# A Helical Minibinder on the Strands of Cas2

A tryptophan was the most distinctive residue of this site on Cas2, a bacterial CRISPR-associated endoribonuclease. Its broad ring lay among largely hydrophobic strand residues, bordered by loops that offered polar side chains and backbone groups. The binder set against this surface was a three-helix protein of 64 residues.

Target sequence: MPRSEHAFSGYKVVWLFAMFDLPVDDRAAKRNYVRFRNLLLDNGFSQMQYSVYARCCDSEQTADAHRDKIVRKLPRDGHVRLLMVTDRQFGKMEVYHGKTRAAPEPQPQQLQLF

Starting binder sequence: DELMDRLARALDDLERGPDDEEIFHTFMDLLMEFVERNAGSDEGGEEYSRILARFLALMAEMMQ

Structure prediction before any mutation:
């Protein structure tokens, strides 16, 4: 079958998953949800399940570029998890609470209050 | 160890029912937990890599 190369025949393929839990309890929240979903779709992501979107990238550099676009337009509220994986190892995951990254490194919370 | 066994079992379930939302989310939650626990490490080893390769092959098939 000609799908062997598409089925992870090499280390060039990197998968980027975006999994989100966004508020939808009022009209503004629902609009933010739709806006973020559309951002993912416009950037080539496909819906895998409810609030789980994925994109297959042909390099880590391409995956990083799409990750950066998503991070620049994160919704103000809710949680977004970005998972980057290959067919080997060294998965990389980032968790954002609104626009703030929940990384092991301390984040300047004073700047968050601006 | 226990997390790896649950991950492998969840993948077996997912391969049998890839459209099942509950199974999919269960696998994704376990995968995310494993990645989080092993941040900055490659302790997953070859078994983890094989599980991931199987998962990603399934994802590629689903996207076609």
């Amino acid at each position: 079958m000609p799908r062997s190369e598409h089925a992870f025949s090499g280390y060039k393929v990197v998968w980027l998953f975006a999994m989100f839990d966004l508020p939808v309890d009022d009209r503004a929240a629902k609009r933010n949800y739709v806006r973020f979903r559309n951002l993912l779709l416009d950037n080539g992501f496909s819906q895998m399940q409810y609030s789980v979107y994925a994109r297959c990238c042909d390099s880590e550099q391409t995956a990083d570029a799409h990750r950066d676009k998503i991070v620049r337009k994160l919704p103000r509220d809710g949680h977004v998890r970005l998972l980057m994986v290959t067919d080997r190892q060294f998965g990389k995951m980032e968790v954002y609470h609104g626009k703030t990254r929940a990384a092991p490194e301390p984040q300047p919370q004073q700047l968050q209050l601006f | 160890d226990e997390l790896m066994d649950r991950l492998a079992r969840a993948l077996d379930d997912l391969e049998r029912g890839p459209d099942d939302e509950e199974i999919f989310h269960t696998f994704m939650d376990l995968l995310m937990e494993f990645v989080e626990r092993n941040a900055g490490s490659d302790e997953g080893g070859e078994e983890y890599s094989r599980i991931l390769a199987r998962f990603l092959a399934l994802m590629a098939e689903m996207m076609q």

All structures and effects described here were computed, and none has been confirmed by experiment. At each step, mutations were made in the best binder so far, called the parent, and the variant was compared with it.

In the starting model, the binder's helix 2 ran from target Q49 and Y50, across M19 and L83, to M93. Helix 3 covered target W15, F17, M48 and V85. Below, residues belong to the binder unless assigned to the target.

## The two helices on the strands

The first step combined E36N/S41A/L56K/M63Y. E36 had rested on target M93 and S41 had grazed target F90, while L56 lay against target W15, F17 and V85 to D87, and M63 against target W15 and M48. The binder bearing these mutations was predicted to stick far worse than the parent, and no reliable complex emerged. Placing a charged lysine among hydrophobic residues was a plausible cause, though its effect was not isolated.

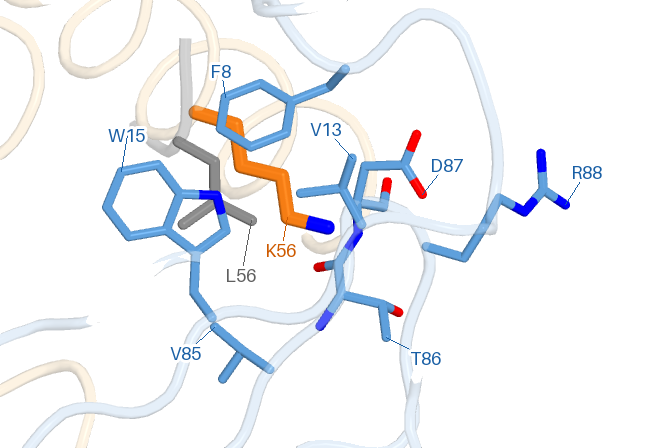
L56K beside target W15, V85, T86 and D87, with the old side chain in gray, the new one in orange and target residues in blue. The close-ups each come from a single predicted structure, whose polar contacts are dashed; only those that persist from model to model count as bonds in the text.

H25L/M28T replaced a histidine hydrogen-bonded to the backbone of target Y50 and a methionine lying on target F17 and M19. The pair was a predicted loss for binding. Both new residues touched target M19, but leucine could not make the hydrogen bond and the shorter threonine did not reach target F17. Nearby contacts with target M48, R81 and L83 also lapsed. New hydrogen bonds from E21 to target S51, and contact between F24 and target F17, apparently did not compensate.

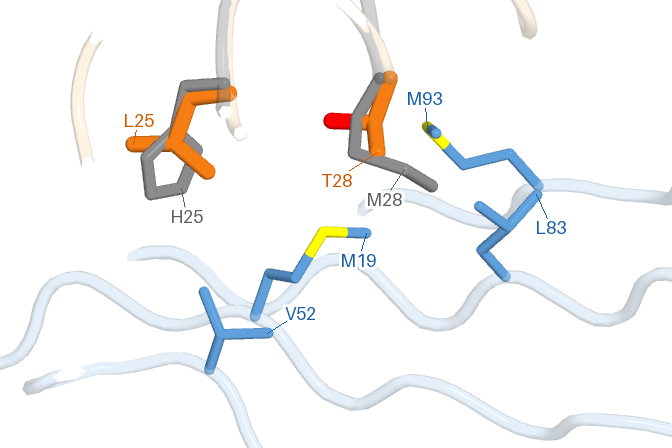
H25L/M28T with target M19, V52, L83 and M93.

L31F/L56V altered the leucine on target L83 and the leucine beside target W15, F17 and V85. By prediction, the parent remained much the better binder, and the variant found no dependable placement. Phenylalanine may have crowded one site, or the shorter, β-branched valine may have underfilled the other.

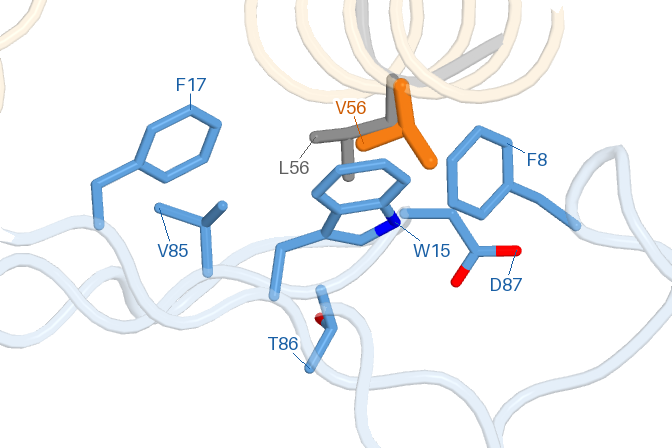
L56V near target W15, F17 and V85.

## Helix 2 and the polar rim

E21Q/D29N turned two acids into amides. E21 had only brushed target Q49, and D29 had no lasting partner on the target. The resulting binder was predicted to stick better than the starting design and became the parent. Q21 lay against target Q49 and Y50, and N29 hydrogen-bonded to target R81. H25 also gained contact with target M19 and V52, and M32 with target L83. Amides keep hydrogen-bonding ability while costing less than acids to shield from water, which may have helped helix 2 settle, but the two contributions were not separated.

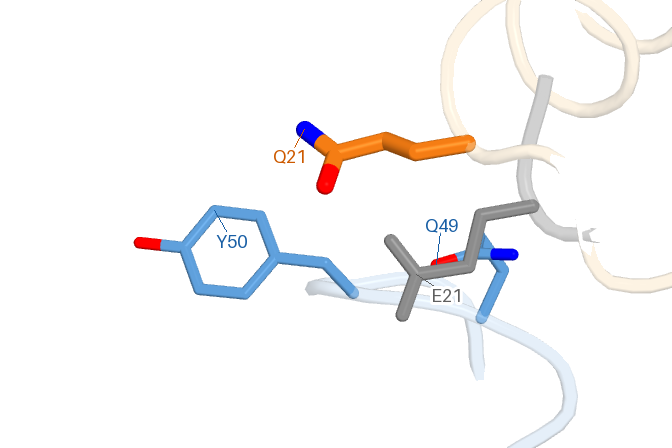
E21Q beside target Q49 and Y50.

Q21V/M32D exchanged that glutamine, on target Q49 and Y50, together with the methionine spanning target M19, R81, L83 and M93. This was a large predicted loss for binding, with no credible bound arrangement. Despite the nearby arginine, a short, charged aspartate was probably ill suited to such nonpolar surroundings, and valine may have added to the cost.

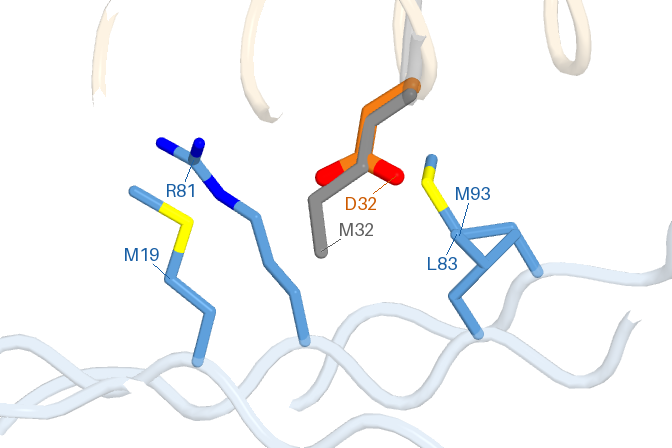
M32D among target M19, R81, L83 and M93.

The next step made H25Q/E36M/F55V/A60F. H25 had touched target M19 and V52 and bonded to the target's Y50 backbone, while E36, F55 and A60 had met target M93, F17 and W15, respectively. The parent was expected to remain by far the stronger binder, and the variant could not be positioned with confidence. Removing the rings at 25 and 55 may have left gaps, although any of the mutations could have contributed.

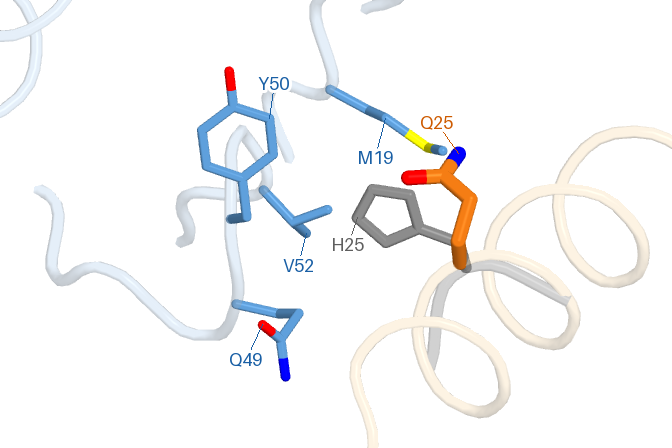
H25Q with target M19, Q49, Y50 and V52.

## Helix 3 and its neighbours

In P18R/R37K/Y48K/L56W, the residues replaced were P18, at the fringe of target Q49; R37, without a regular target contact; Y48, on target Q89 and F90; and L56, on target W15 and F17. This binder was predicted to hold far less well than the parent, and its placement was uncertain. Lysine gave up an aromatic partner for target F90, and tryptophan may have been too bulky for the leucine's space.

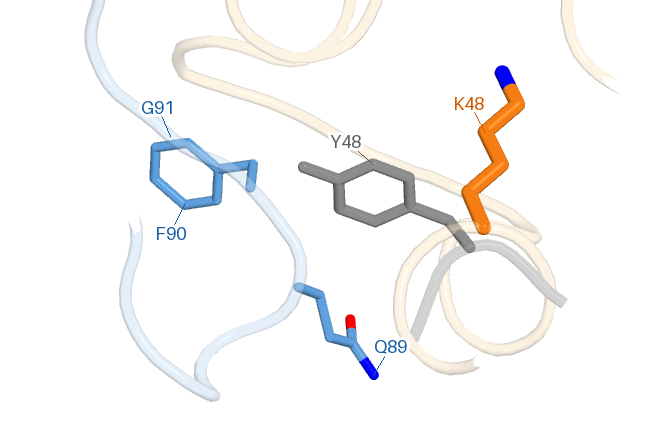
Y48K near target Q89, F90 and G91.

L31M/L52F changed the leucines resting on target L83 and V85. It amounted to a large loss in predicted binding and gave no trustworthy complex. Both replacements were hydrophobic, suggesting that shape mattered at one or both positions.

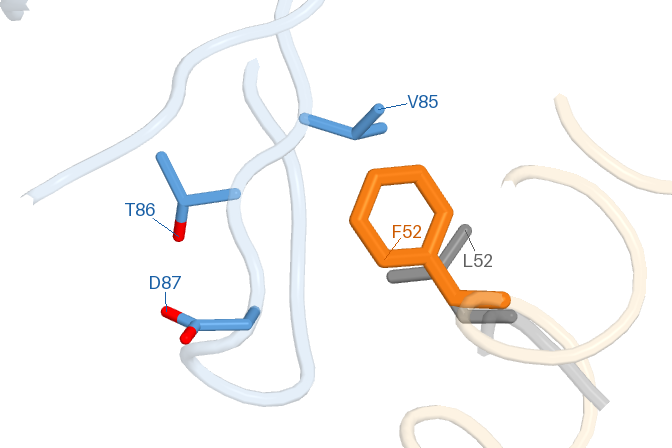
L52F beside target V85, T86 and D87.

## The two ends of helix 2

Q21T/D42E replaced the glutamine on target Q49 and Y50 and a loop aspartate that skimmed target Q89 and F90. The calculations left the parent much the better binder. T21 hydrogen-bonded to target Q49 but no longer lay against Y50, and E42 found no regular partner. M28 also lost target M19, and Y48 lost target Q89. Glutamine's reach may have mattered more than a hydrogen bond, although these modest changes did not fully explain so large a decline.

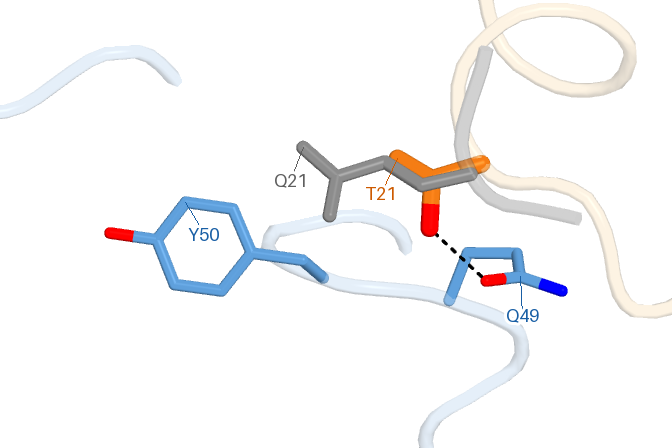
Q21T beside target Q49 and Y50.

M32W/V35F introduced aromatic rings where methionine had touched target M19, R81, L83 and M93, and valine had touched target L83, G91 and K92. The variant was predicted to stick far worse than the parent. W32 retained only target M93, and F35 turned to target F90 and M93. The backbone of P18 gained a bond to target Q49, but H25 lost its hold on target Y50 and V52, and M28 left target F17. The rings had probably shifted helix 2 out of its close fit.

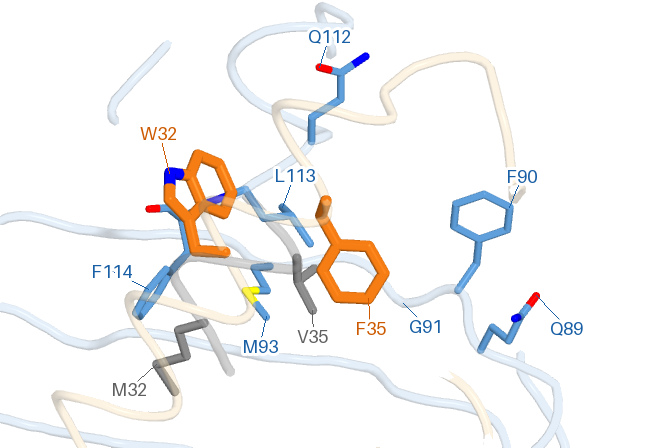
M32W/V35F with target F90, G91 and M93.

D19H/E46P changed a loop residue whose backbone bonded to target Q49 and an early helix 3 residue with no persistent target contact. The pair was a predicted gain for binding and was carried forward. H19 kept the backbone bond and P46 stayed clear of the target, so the contacts did not explain the result. Removing negative charge, or steadying the start of a helix with proline, might have helped.

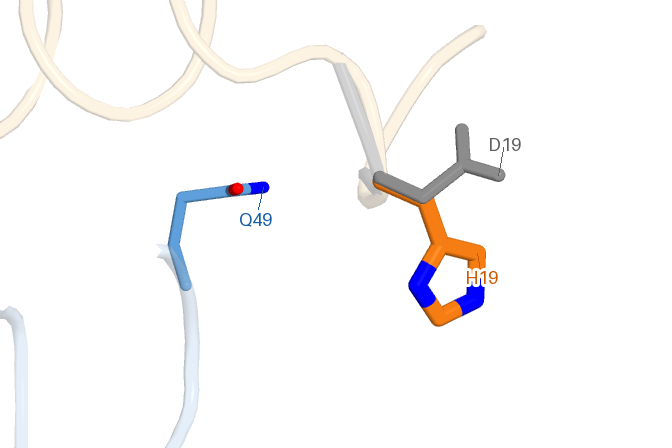
D19H beside target Q49.

## The loops around target F90

L11I/G44P paired a mutation in helix 1, away from the interface, with one at a glycine joined to target R88 by a hydrogen bond between backbones. The parent was predicted to be much the better binder, and the variant had no well-defined pose. Isoleucine could have disturbed the binder's own core, and proline restricts a loop, but this step could not distinguish those effects.

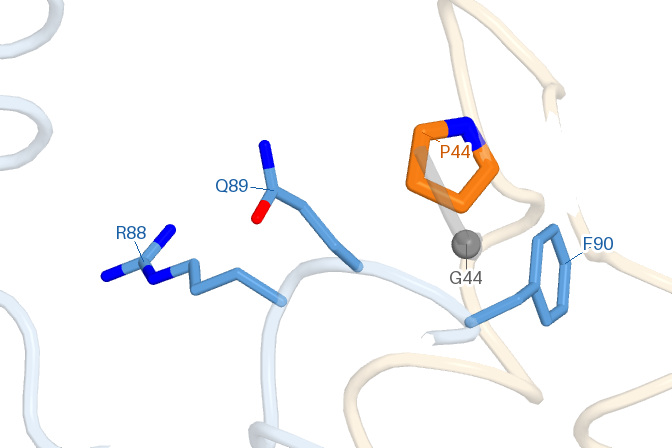
G44P near target R88, Q89 and F90.

E36A/N38Q shortened the residue on target M93 and lengthened the one on target F90. This binder was expected to stick far worse than the parent and was not reliably docked. Glutamate's methylene groups may have provided cover for the methionine that alanine could not, though the glutamine might also have fitted poorly.

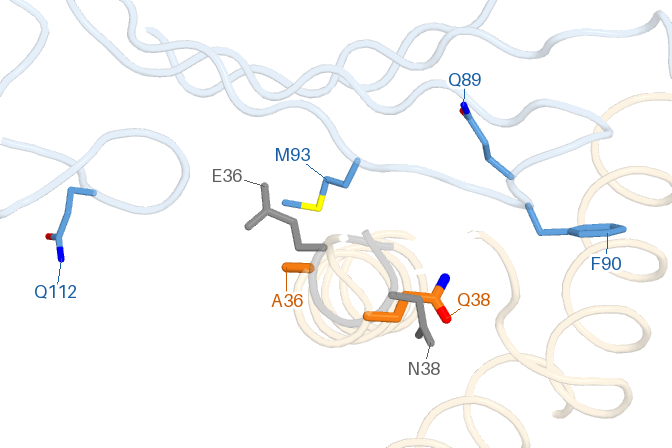
E36A/N38Q with target Q89, F90 and M93.

S41Y/L52N replaced a serine against target F90 and a leucine against target V85 and D87. The computed result was a large loss for binding, without a convincing complex. Asparagine placed a polar group against a hydrophobic valine, and tyrosine may have crowded the loop.

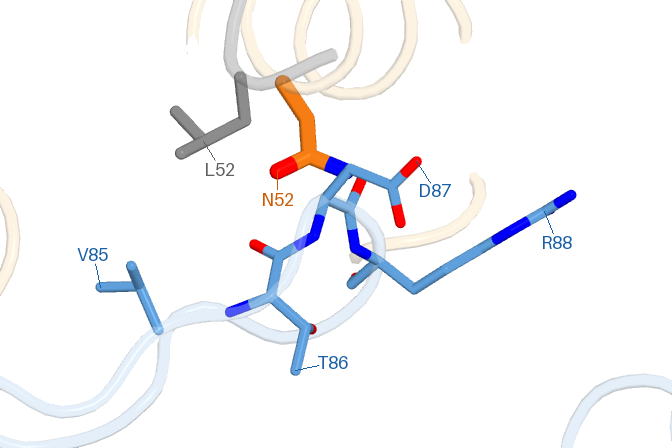
L52N with target V85, T86, D87 and R88.

D42G/G44P/S49L/A60R came next. D42 had lightly touched target Q89, G44 and S49 had bonded to the backbone of target R88 and D87, respectively, and A60 had met target W15. The parent stayed far ahead in predicted binding, and the variant's position was unresolved. Leucine lacked serine's hydroxyl and glycine may have loosened the loop, but neither was tested alone.

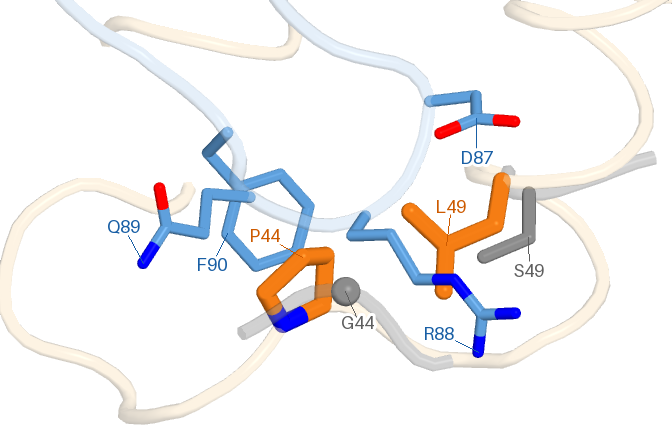
G44P/S49L near target D87, R88, Q89 and F90.

## Helix 3 from target F90 to target W15

H19W/L56D altered the residue whose backbone bonded to target Q49 and the leucine on target W15, F17 and T86. The binder bearing both was predicted to stick far worse than the parent, with no secure pose. Burying a carboxylate against aromatic rings was the likelier problem, since the bond at 19 did not directly involve the side chain.

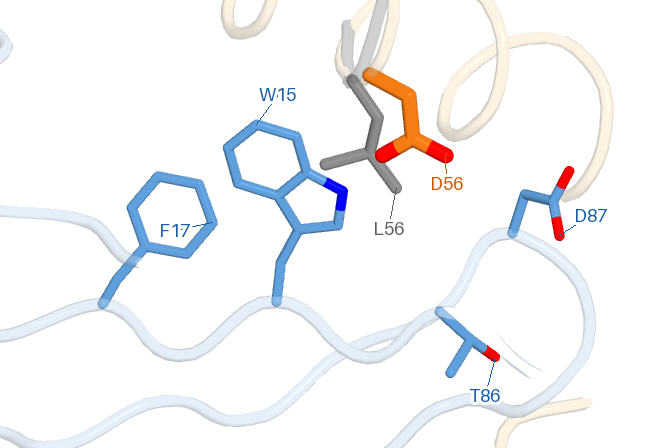
L56D among target W15, F17, T86 and D87.

L31F/E43D/S49D/L52Y involved L31 on target L83, E43 at the edge of target R88 to F90, S49 bonded to the target's D87 backbone, and L52 on target V85 and D87. It was a large predicted loss for binding and yielded no reliable structure of the complex. The rings may have overfilled the leucine sites, and D49 may have repelled target D87.

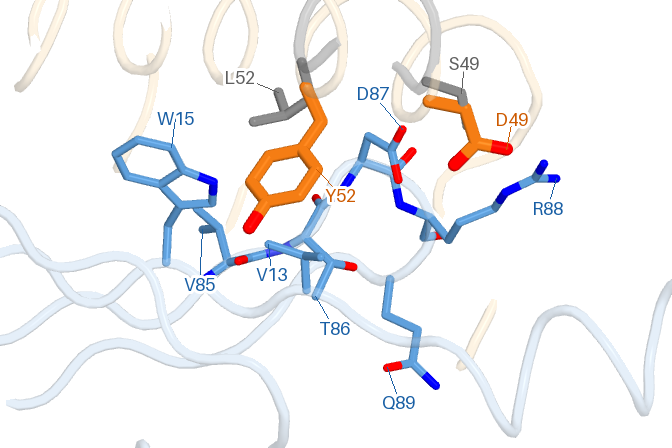
S49D/L52Y near target V85, T86, D87 and R88.

M4I/G17N/G44P/A60R changed two residues without sustained target contacts, along with the glycine bonded to target R88 and the alanine on target W15. By prediction, the variant outperformed the parent, and it took the parent's place. I4 and N17 remained off the interface. P44 traded the backbone bond for contact with target F90, and R60 lay on target W15, while V35 lost target F90 and Y48 lost target Q89. Proline and arginine can both sit well against aromatic rings, but neither could be credited individually. Their presence in earlier, poorer variants suggested that the accompanying mutations had been responsible there, or that context mattered.

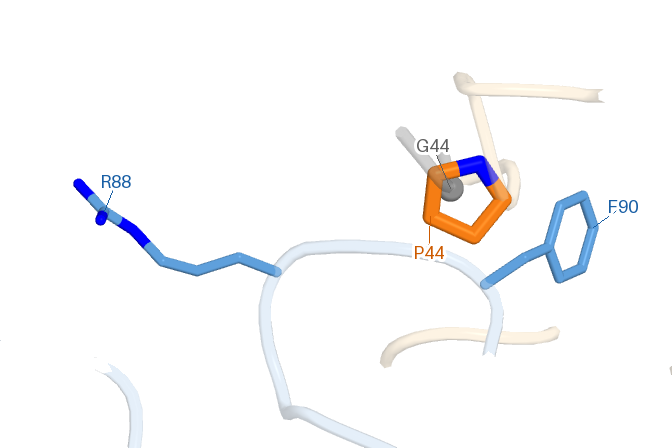
G44P with target R88 and F90.

E36N/L52I replaced the residues on target M93 and V85. The variant was predicted to hold the target far less well than the parent and could not be placed reliably. Asparagine may have been too short, or isoleucine's branching awkward against the valine.

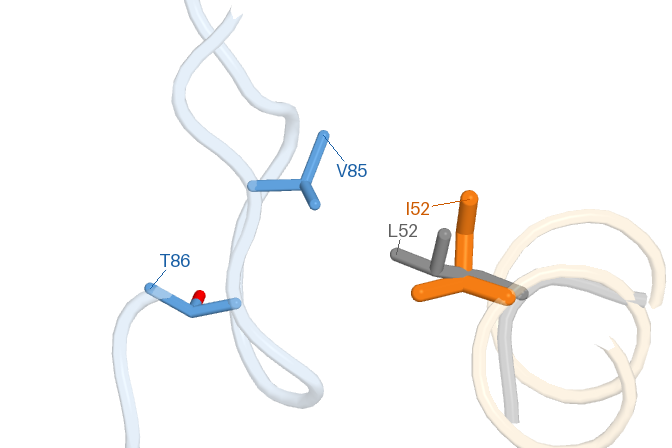
L52I beside target V85 and T86.

## The whole interface

The best design carried E21Q/D29N, D19H/E46P and M4I/G17N/G44P/A60R. It was predicted to bind far better than the starting design, with a confidently modelled interface.

Final binder sequence: DELIDRLARALDDLERNPHDQEIFHTFMNLLMEFVERNAGSDEPGPEYSRILARFLALMREMMQ

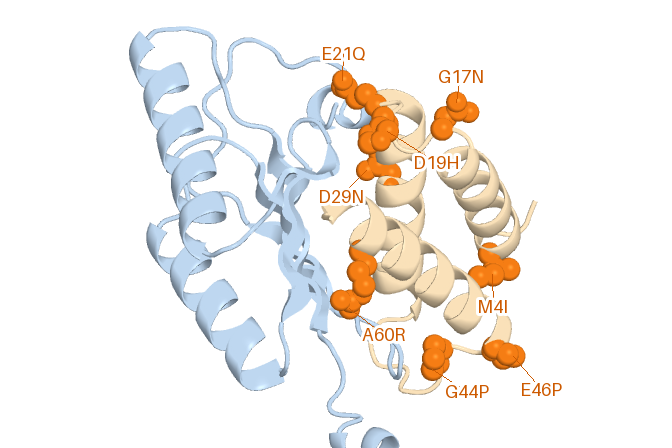
The final complex, with the target in pale blue, the binder in pale orange and the side chains that differ from the start as orange spheres.

The predictions favored a closely fitted hydrophobic centre. F24, M28, L31, M32 and V35 covered target F17, M19, M48, V52 and L83, while L52, F55, L56, M59 and M63 covered target W15, F17, M48 and V85. Leucine appeared best suited to 31, 52 and 56, and flexible methionine to 28 and 32, though every mutation came in combination.

At the rim, the models favored histidine at 25 for the target's Y50 backbone, a long amide at 21 for target Q49 and Y50, asparagine at 29 for target R81, and glutamate at 36 against target M93. In the best design, F34, N38, S41, P44 and Y48 surrounded target F90, and R60 lay on target W15. The predictions argued against charged or polar residues in the centre, larger rings in place of its aliphatic side chains, and shorter or β-branched replacements for residues that already fitted.